Antibody Fv replacements against an Rrf2 family transcriptional regulator

Target, an Rrf2 family transcriptional regulator from Spirochaetales: MFTVTAKGIYGLSAMVELARYYDQGSRQIKDIAEAHSIPQHYLEQILVALKKAGLVESFRGAQGGYALAKKPSQIMLIDILTQLEGKLEVIPEQRKGNELSFFWEELEYEIRRYLNRSLEDLLMAHEESKNQVFYSI

Starting Fv, numbered sequentially along each chain: VH: EVQLVESGGGLVQPGGSLRLSCAASGFTPDWIIMHWVRQAPGKGLEWVASIIPKFQKTYYADSVKGRFTISADTSKNTAYLQMNSLRAEDTAVYYCARTDHTKETLIDGFQYWGQGTLVTVSS VL: DIQMTQSPSSLSASVGDRVTITCRASQSILSYLAWYQQKPGKAPKLLIYSADTLYSGVPSRFSGSRSGTDFTLTISSLQPEDFATYYCQQNYRYPFTFGQGTKVEIK

Predicted starting complex, target first:
């Protein structure tokens, strides 16, 4: 069953932070953790997983840290979440001949299509959400 | 490997009806979307209708809504376009096209196209 | 409805030229933009999907890019087989819509 855990939430937040600074050099783990209130030791584990997936690169030295391995426009949210949370399946058993399997399969299809948007798109939506607080008043 | 073959085009008078077919062969992925796209002589491409057969969802361009009906028979791997109340401006080559989505890859382009079938609406 | 405005409507170029075609969406379509090539009497062929991803079997001289709602198809070094009409298409929301096309002709 598809579930977004703290790993997915923190991992996505970290990826958005790296996208914000994509052409501005690497970001130190401390800065990423502080920006999104992520426990640093857990962020280290998440970044190792993302590096193994080829989504981020690590750098050493005084300017060390992490950066995206690809342009934000070429990183899809579904790819990030699949690497961190595993296979996206809504209800596998319901698909095998239940009269309502079309309903559950459609739900899975719509979730996959929603998550088939880029990290760049999420970054832009995040920047827009900051402005929306002003209009709520 | 995947092939789409349209049929059913021809000459019809204004106000008449015609039914187009699009037979698909080859690999069928988890999800398909069948499309009809038309091209009037010397003009650009116009999307007409789409169907997601597994979910029985249909979509239409405003120019054909209420007159055209897209349907599919999944047991025959065939999509249909029923065209009623035809007008001169419906004269075009009608292409069927297909979008294939898998659980691993969602390519949102029209990946496969048939050869087209000509519909002429003239008195 | 989302309108796609494509420019230029036609252009003349020589083999080896760099060709750039632009397409603007009337509202956000995220990266849901495809490019097609069509030769006379033939069905269109998919070149690029998701704004900048090359479809399988398409030569690497074709590329796509995005800046907001502005999209670009580039042919880095035009070849004889590239003289055709090119269409952009948004596939973000129904109704799907095409640009009016750009005819690329021999100079």
């Amino acid at each position: 069953m598809f579930t977004v855990t703290a790993k997915g939430i923190y991992g996505l937040s970290a990826m958005v932070e790296l996208a914000r600074y994509y052409d501005q050099g690497s970001r130190q783990i401390k800065d990423i953790a502080e920006a999104h209130s992520i426990p640093q030791h857990y962020l280290e584990q998440i970044l190792v997983a993302l590096k193994k997936a080829g989504l981020v690169e690590s750098f050493r030295g005084a300017q060390g840290g992490y950066a995206l391995a690809k342009k934000p426009s070429q990183i899809m949210l579904i790819d990030i979440l699949t690497q961190l949370e595993g296979k996206l399946e809504v209800i596998p058993e319901q698909r095998k001949g239940n009269e309502l399997s079309f309903f559950w399969e459609e739900l899975e299809y719509e979730i996959r299509r929603y998550l088939n948007r880029s990290l760049e798109d999420l970054l832009m939506a995040h920047e827009e959400s900051k402005n929306q607080v002003f209009y709520s008043i | 490997e995947v092939q789409l073959v349209e049929s059913g085009g021809g000459l019809v008078q204004p106000g008449g009806s015609l039914r187009l077919s699009c037979a698909a062969s080859g690999f069928t992925p988890d999800w398909i979307i069948m499309h009809w796209v038309r091209q009037a002589p010397g003009k650009g491409l116009e999307w007409v209708a789409s169907i997601i057969p597994k979910f029985q969802k249909t979509y239409y361009a405003d120019s054909v809504k209420g007159r055209f009906t897209i349907s599919a028979d999944t047991s025959k791997n065939t999509a249909y376009l029923q065209m009623n109340s035809l007008r001169a401006e419906d004269t075009a080559v009608y292409y069927c096209a297909r979008t294939d989505h898998t659980k691993e890859t969602l390519i949102d382009g029209f990946q496969y196209w048939g050869q087209g079938t000509l519909v002429t609406v003239s008195s | 409805d989302i309108q796609m405005t494509q420019s230029p409507s036609s252009l003349s170029a020589s083999v080896g030229d760099r060709v750039t075609i632009t397409c603007r969406a009337s509202q956000s379509i995220l990266s849901y933009l495809a490019w097609y090539q069509q030769k006379p009497g033939k069905a269109p062929k998919l070149l690029i999907y998701s704004a900048d991803t090359l479809y399988s079997g398409v030569p690497s001289r074709f590329s796509g890019s995005r800046s907001g709602t502005d999209f670009t198809l580039t042919i880095s070094s035009l070849q004889p087989e590239d003289f055709a009409t090119y269409y952009c298409q948004q596939n973000y929301r129904y109704p799907f819509t095409f640009g009016q096309g750009t005819k690329v002709e021999i100079k």

Every structure and binding outcome described here is computed, not measured.

1. What happens when the starting Fv receives VH D30R and VL Y32L? VH D30 only grazes target E105, while VL Y32 hydrogen-bonds to the backbone of target R113 and N116. Result: The mutant comes out behind in the prediction, and the starting Fv remains the current lead. Its placement on the target is uncertain, though leucine's inability to form side-chain hydrogen bonds may contribute.

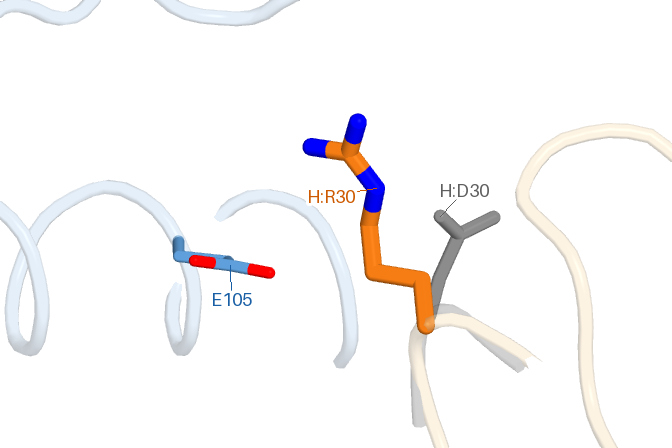
VH D30R near target E105, with the old side chain in gray, the new one in orange and target residues in blue. Throughout, dashed lines are the polar contacts of just the one model drawn; the description keeps to bonds found in a majority of the models.

2. How do VH K57N and VH K103Y fare together? VH K57 forms a salt bridge with target E106, and VH K103 rests against target R112, with a backbone hydrogen bond. Result: Predicted binding is much weaker, and both replacements are dropped. No reliable complex emerges. Removing positive charges that face an acidic stretch of the target is a plausible cause.

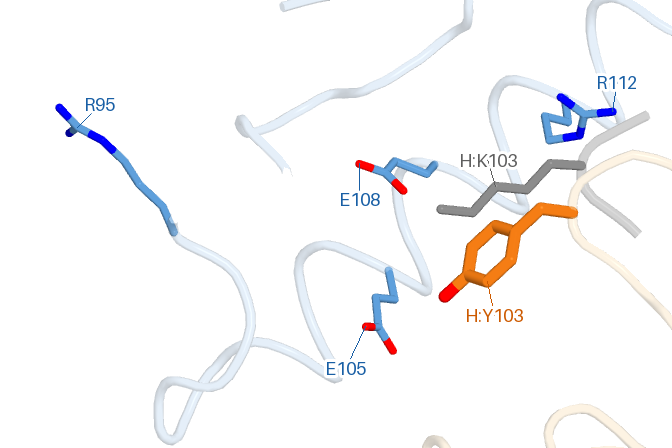
VH K103Y with target R95, E105, E108 and R112.

3. What follows from VH D108S with VL D52P? VH D108 makes a salt bridge with target R113, and VL D52 hydrogen-bonds to target S73. Result: The mutant underperforms in silico and is set aside. Its contacts cannot be read with confidence, but serine lacks the charge for a salt bridge and proline has no polar side chain.

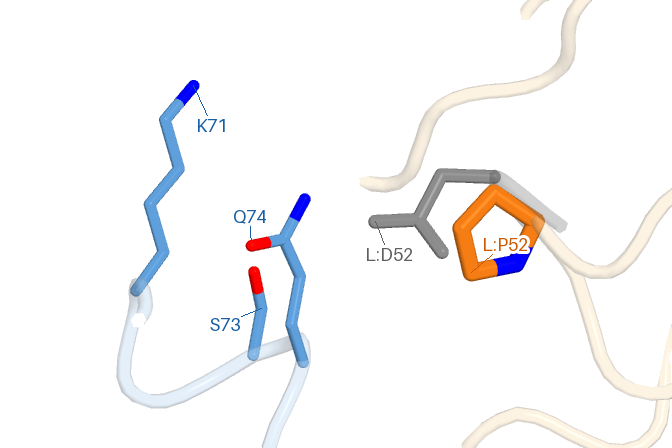
VL D52P with target K71, S73 and Q74.

4. What do VH K103R and VH D108E do? In the current lead, VH K103 lies against target R112 and VH D108 pairs with target R113. Result: The mutant comes out ahead in the prediction and becomes the current lead. VH R103 keeps the old contacts and adds salt bridges to target E105 and E108, which may outweigh the nearby positive charge of target R112. VH E108 preserves the bridge to target R113. At target D121, a hydrogen bond from VL S31 appears and packing by VL L30 disappears. Neither replacement can be credited alone.

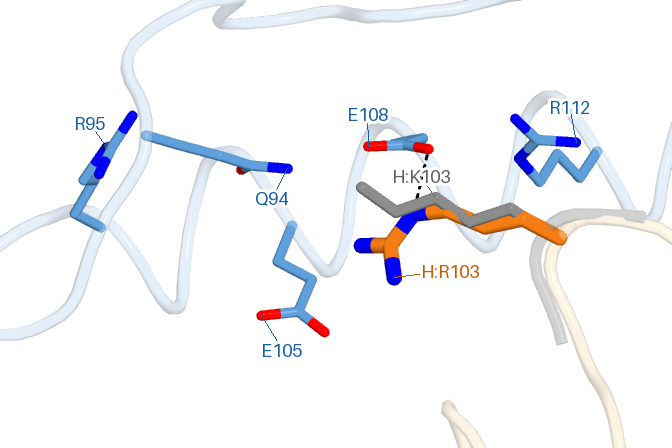
VH K103R with target Q94, R95, E105, E108 and R112.

5. How does the current lead respond to VH K54R and VH F55L? VH K54 forms a salt bridge with target E105, and the VH F55 ring covers target E105, E106 and Y109. Result: The pair is predicted to be severely damaging and is not kept. Both new residues retain those partners, but VH R54 sits near the like charge of target K96. Despite some gains elsewhere, VH W31 loses its hydrogen bond to target E105 and its contact with target R112, and VH H101 loses its hydrogen bond to target Y109. These conservative-looking replacements seem to unsettle their neighbours.

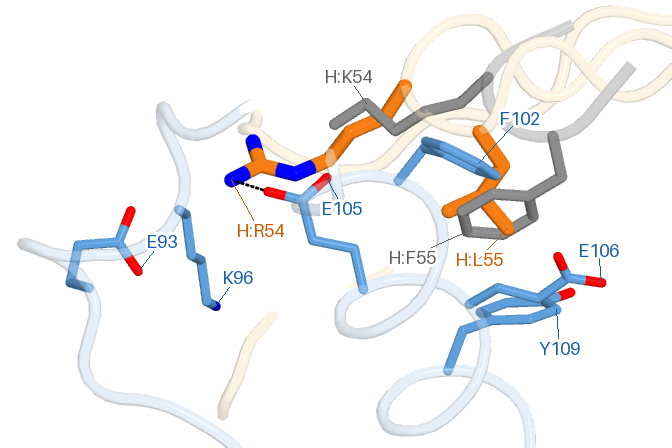
VH F55L and VH K54R with target E93, K96, F102, E105, E106 and Y109.

6. What is the effect of VH L106M with VL L30I? VH L106 contacts target R112, R113 and N116, with a backbone hydrogen bond to the last, and VL L30 leans on target R117. Result: Predicted binding is stronger, making this the current lead. VH M106 keeps those contacts and also reaches target Y109, while VL I30 still meets target R117. Methionine's longer, flexible chain may fit the helix surface better, although its effect is not isolated.

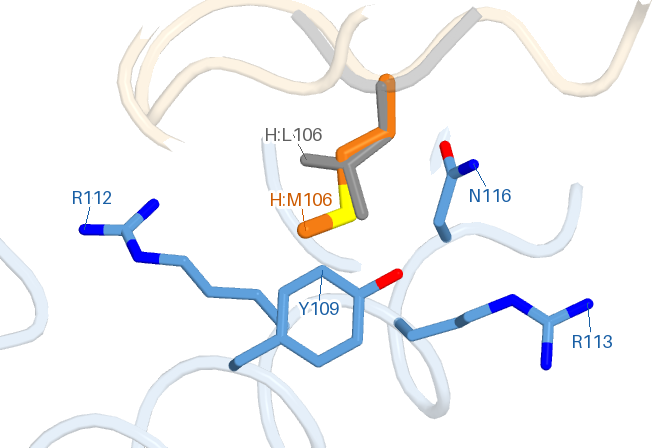
VH L106M with target Y109, R112, R113 and N116.

7. What comes of VH I33R plus VL Y32D? VH I33 just brushes target Y109, and VL Y32 hydrogen-bonds to the backbone of target R113 and N116. Result: The mutant falls far behind in the prediction and is discarded. VH R33 hydrogen-bonds to target Y109 but presses its positive charge against target R113. VL D32 holds no steady contact, and hydrogen bonds from VH E108 to target N116 and VL N91 to target R113 vanish. Repulsion and lost bonds probably both count.

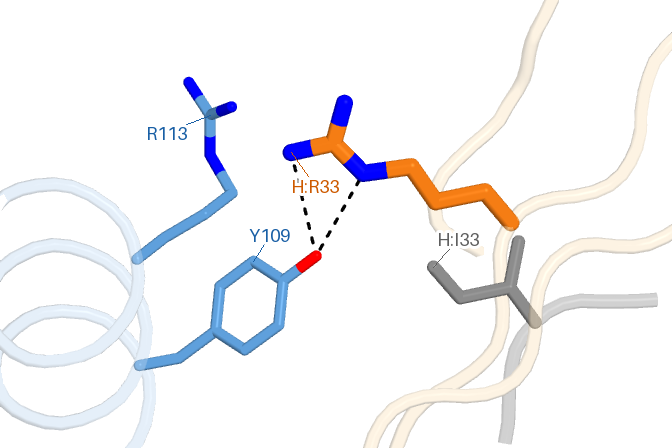
VH I33R with target Y109 and R113.

8. How do VH M106Q and VL I30L compare with the current lead? VH M106 spans target Y109, R112, R113 and N116, and VL I30 touches target R117. Result: Predicted binding is far weaker, so the current lead stands. VH Q106 keeps the backbone hydrogen bond to target N116 but lies against only target R112. VL L30 restores the starting residue and still meets target R117, so the polar glutamine is the likelier cause.

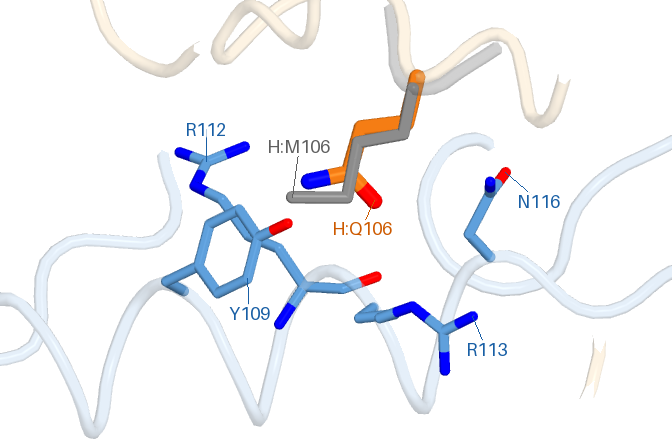
VH M106Q with target Y109, R112, R113 and N116.

9. What if VH I33R is paired with VL D52L? VH I33 lies at the edge of target Y109, and VL D52 hydrogen-bonds to target S73. Result: This combination is predicted to be damaging and is dropped. VH R33 again bonds to target Y109 and crowds target R113, while VL L52 only skims target S73 and E120. VH E108 and VL Y32 lose their hydrogen bonds to target N116. The setback is smaller than in mutant 7, suggesting that VL D52L costs less than VL Y32D.

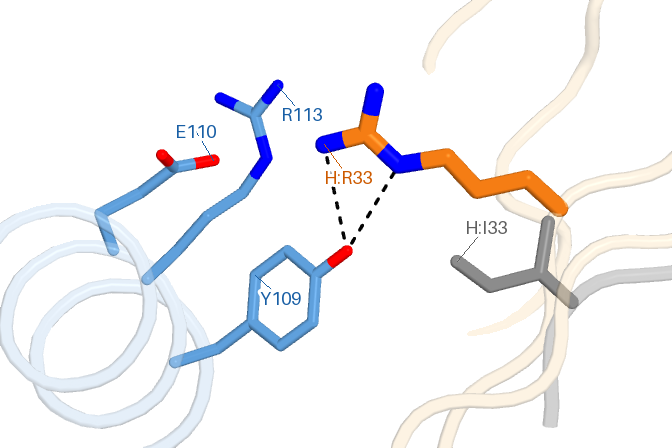
VH I33R with target Y109, E110 and R113.

10. Where do VH H101Y and VL T53Q leave the design? VH H101 rests against target Y109 and hydrogen-bonds to it, while VL T53 hardly reaches target Q74. Result: The replacements are predicted to be tolerated, with about the same performance, and the current lead stays. VH Y101 contacts target Y109 and R113, moving its hydrogen bond to the latter, and VL Q53 remains peripheral. One polar ring apparently can stand in for another.

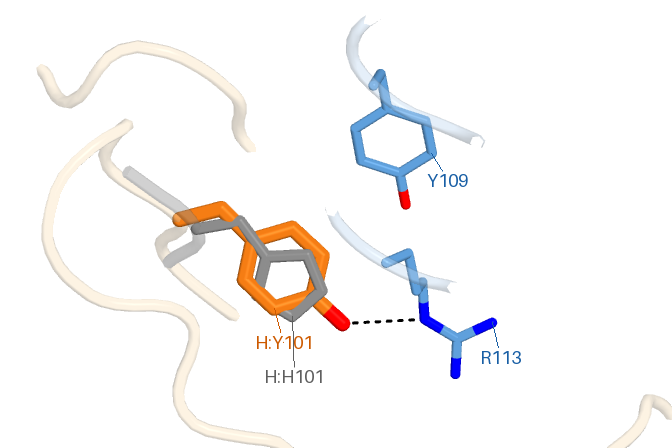
VH H101Y with target Y109 and R113.

11. What about VH F55H with VH M106Y? VH F55 covers target E105, E106 and Y109, and VH M106 stretches from target Y109 to N116. Result: The mutant underperforms badly in silico and is not retained. With no dependable placement, the contacts offer no explanation. Histidine may be too polar for its site, or tyrosine too bulky.

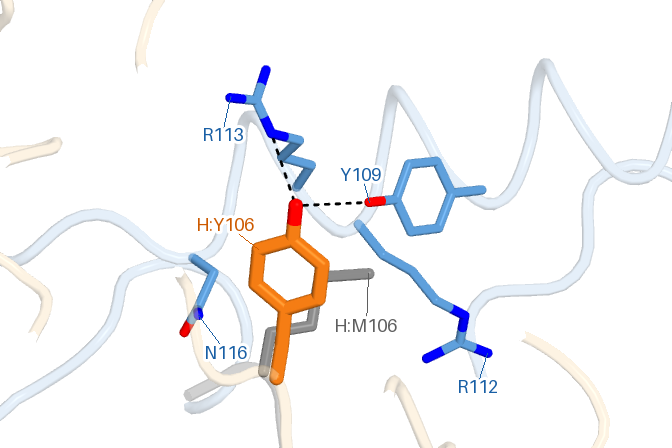
VH M106Y with target Y109, R112, R113 and N116.

12. How does VH R103L combine with VH E108D? VH R103 bridges to target E105 and E108 and lies along target R112, while VH E108 bonds to target R113 and N116. Result: Predicted binding is much weaker, and neither replacement is kept. The modelled complex is unreliable. Since aspartate at VH 108 reached target R113 in the starting Fv, losing the arginine's charge may be the larger problem.

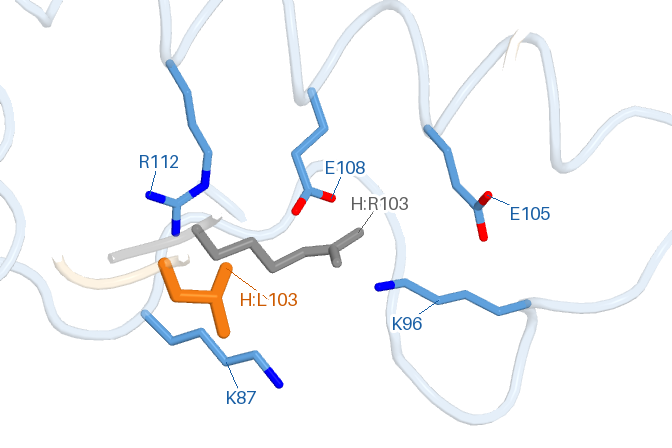
VH R103L with target K87, K96, E105, E108 and R112.

13. What happens when VH E108D accompanies VH H101K? VH H101 contacts and hydrogen-bonds to target Y109, and VH E108 engages target R113 and N116. Result: The mutant comes out far behind in the prediction, leaving the current lead unchanged. No trustworthy arrangement is found. Lysine removes a ring and may repel target R113, and the shorter acid may add to the cost.

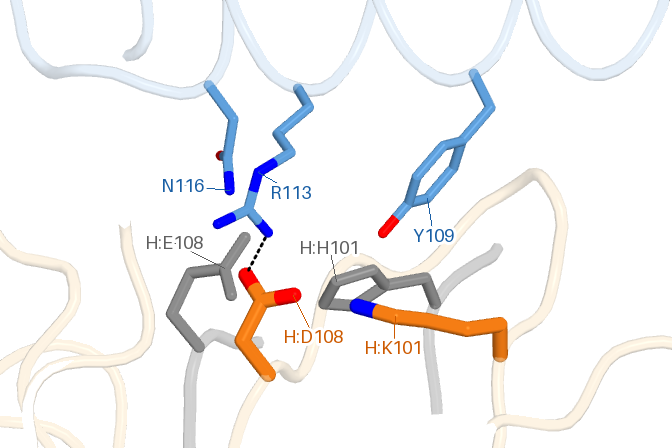
VH H101K and VH E108D with target Y109, R113 and N116.

14. What do VH W31T and VL Y32V bring? VH W31 lies across target E105, Y109 and R112, hydrogen-bonding to the first, and VL Y32 bonds to the backbone of target R113 and N116. Result: The pair underperforms in silico and is left out. VH T31 touches only target Y109, and VL V32 has no lasting contact. The VH K54 salt bridge to target E105 and the VH E108 hydrogen bond to target N116 also go. Small side chains probably cannot cover the surface that the rings did.

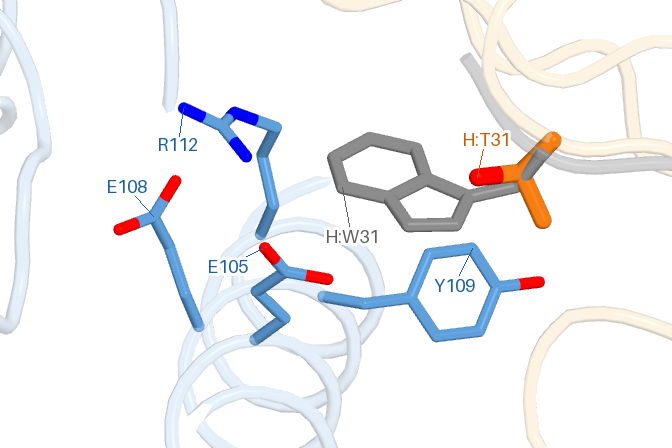
VH W31T with target E105, E108, Y109 and R112.

15. How do VL Y32W and VL T53H fare? VL Y32 hydrogen-bonds to the backbone of target R113 and N116, and VL T53 only grazes target Q74. Result: The replacements are predicted to be advantageous, and the mutant becomes the current lead. VL W32 lies against target R113 and N116, keeping the backbone hydrogen bond only to the latter, and VL H53 settles against target Q74. VH H101 gains contact with target R113 and VL R66 bridges to target E120, while VL N91 loses its hydrogen bond to target R113. Added ring surface at either position may explain the gain.

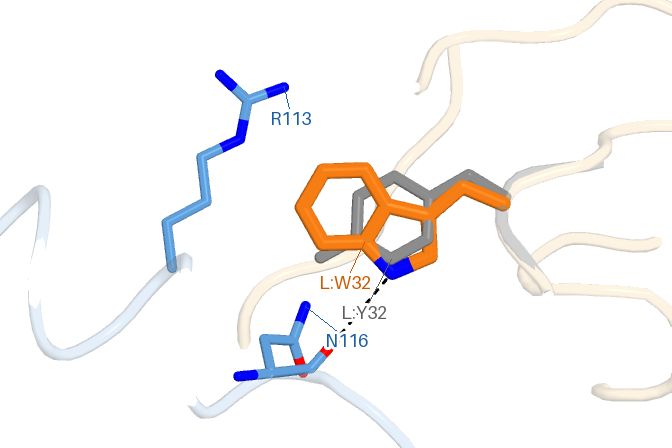
VL Y32W with target R113 and N116.

The best design overall is mutant 15, which carries VH K103R, L106M and D108E with VL L30I, Y32W and T53H. It comes out far ahead of the starting Fv in the prediction, with a confidently modelled interface.

Its sequence: VH: EVQLVESGGGLVQPGGSLRLSCAASGFTPDWIIMHWVRQAPGKGLEWVASIIPKFQKTYYADSVKGRFTISADTSKNTAYLQMNSLRAEDTAVYYCARTDHTRETMIEGFQYWGQGTLVTVSS VL: DIQMTQSPSSLSASVGDRVTITCRASQSIISWLAWYQQKPGKAPKLLIYSADHLYSGVPSRFSGSRSGTDFTLTISSLQPEDFATYYCQQNYRYPFTFGQGTKVEIK

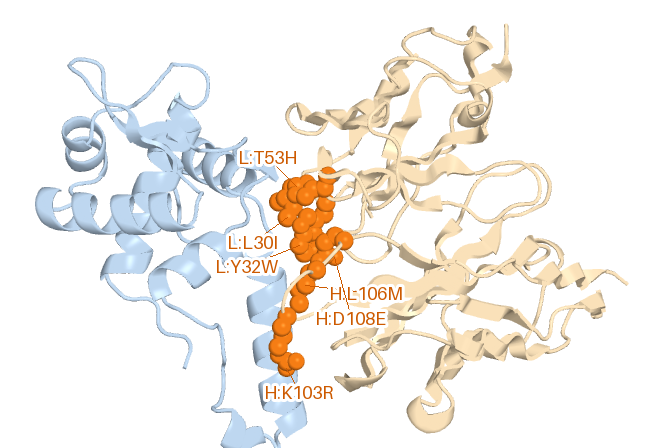
The whole final complex, with the target in pale blue, the binder in pale orange and side chains that differ from the start as orange spheres.

What does this target want from a binder? The predictions favor close coverage of the target helix from E105 to R113 and the loop residue N116. That means aromatic rings at VH 31 and VH 55, histidine or tyrosine at VH 101, flexible, hydrophobic methionine at VH 106, and a large hydrogen-bonding ring, preferably tryptophan, at VL 32. They also favor matched charges: lysines at VH 54 and VH 57 and arginine at VH 103 for target E105, E106 and E108, glutamate at VH 108 for target R113, and VL R66 for target E120 and D121. At the rim, VL D52 and VL H53 suit the target's K71 to Q74 patch, and VL I30 meets target R117.

Because the replacements come in pairs, these preferences for single positions are inferences. The predictions argue against removing the matched charges, adding positive charge near target R113 at VH 33 or VH 101, trading the central rings for smaller side chains, and placing glutamine or tyrosine at VH 106.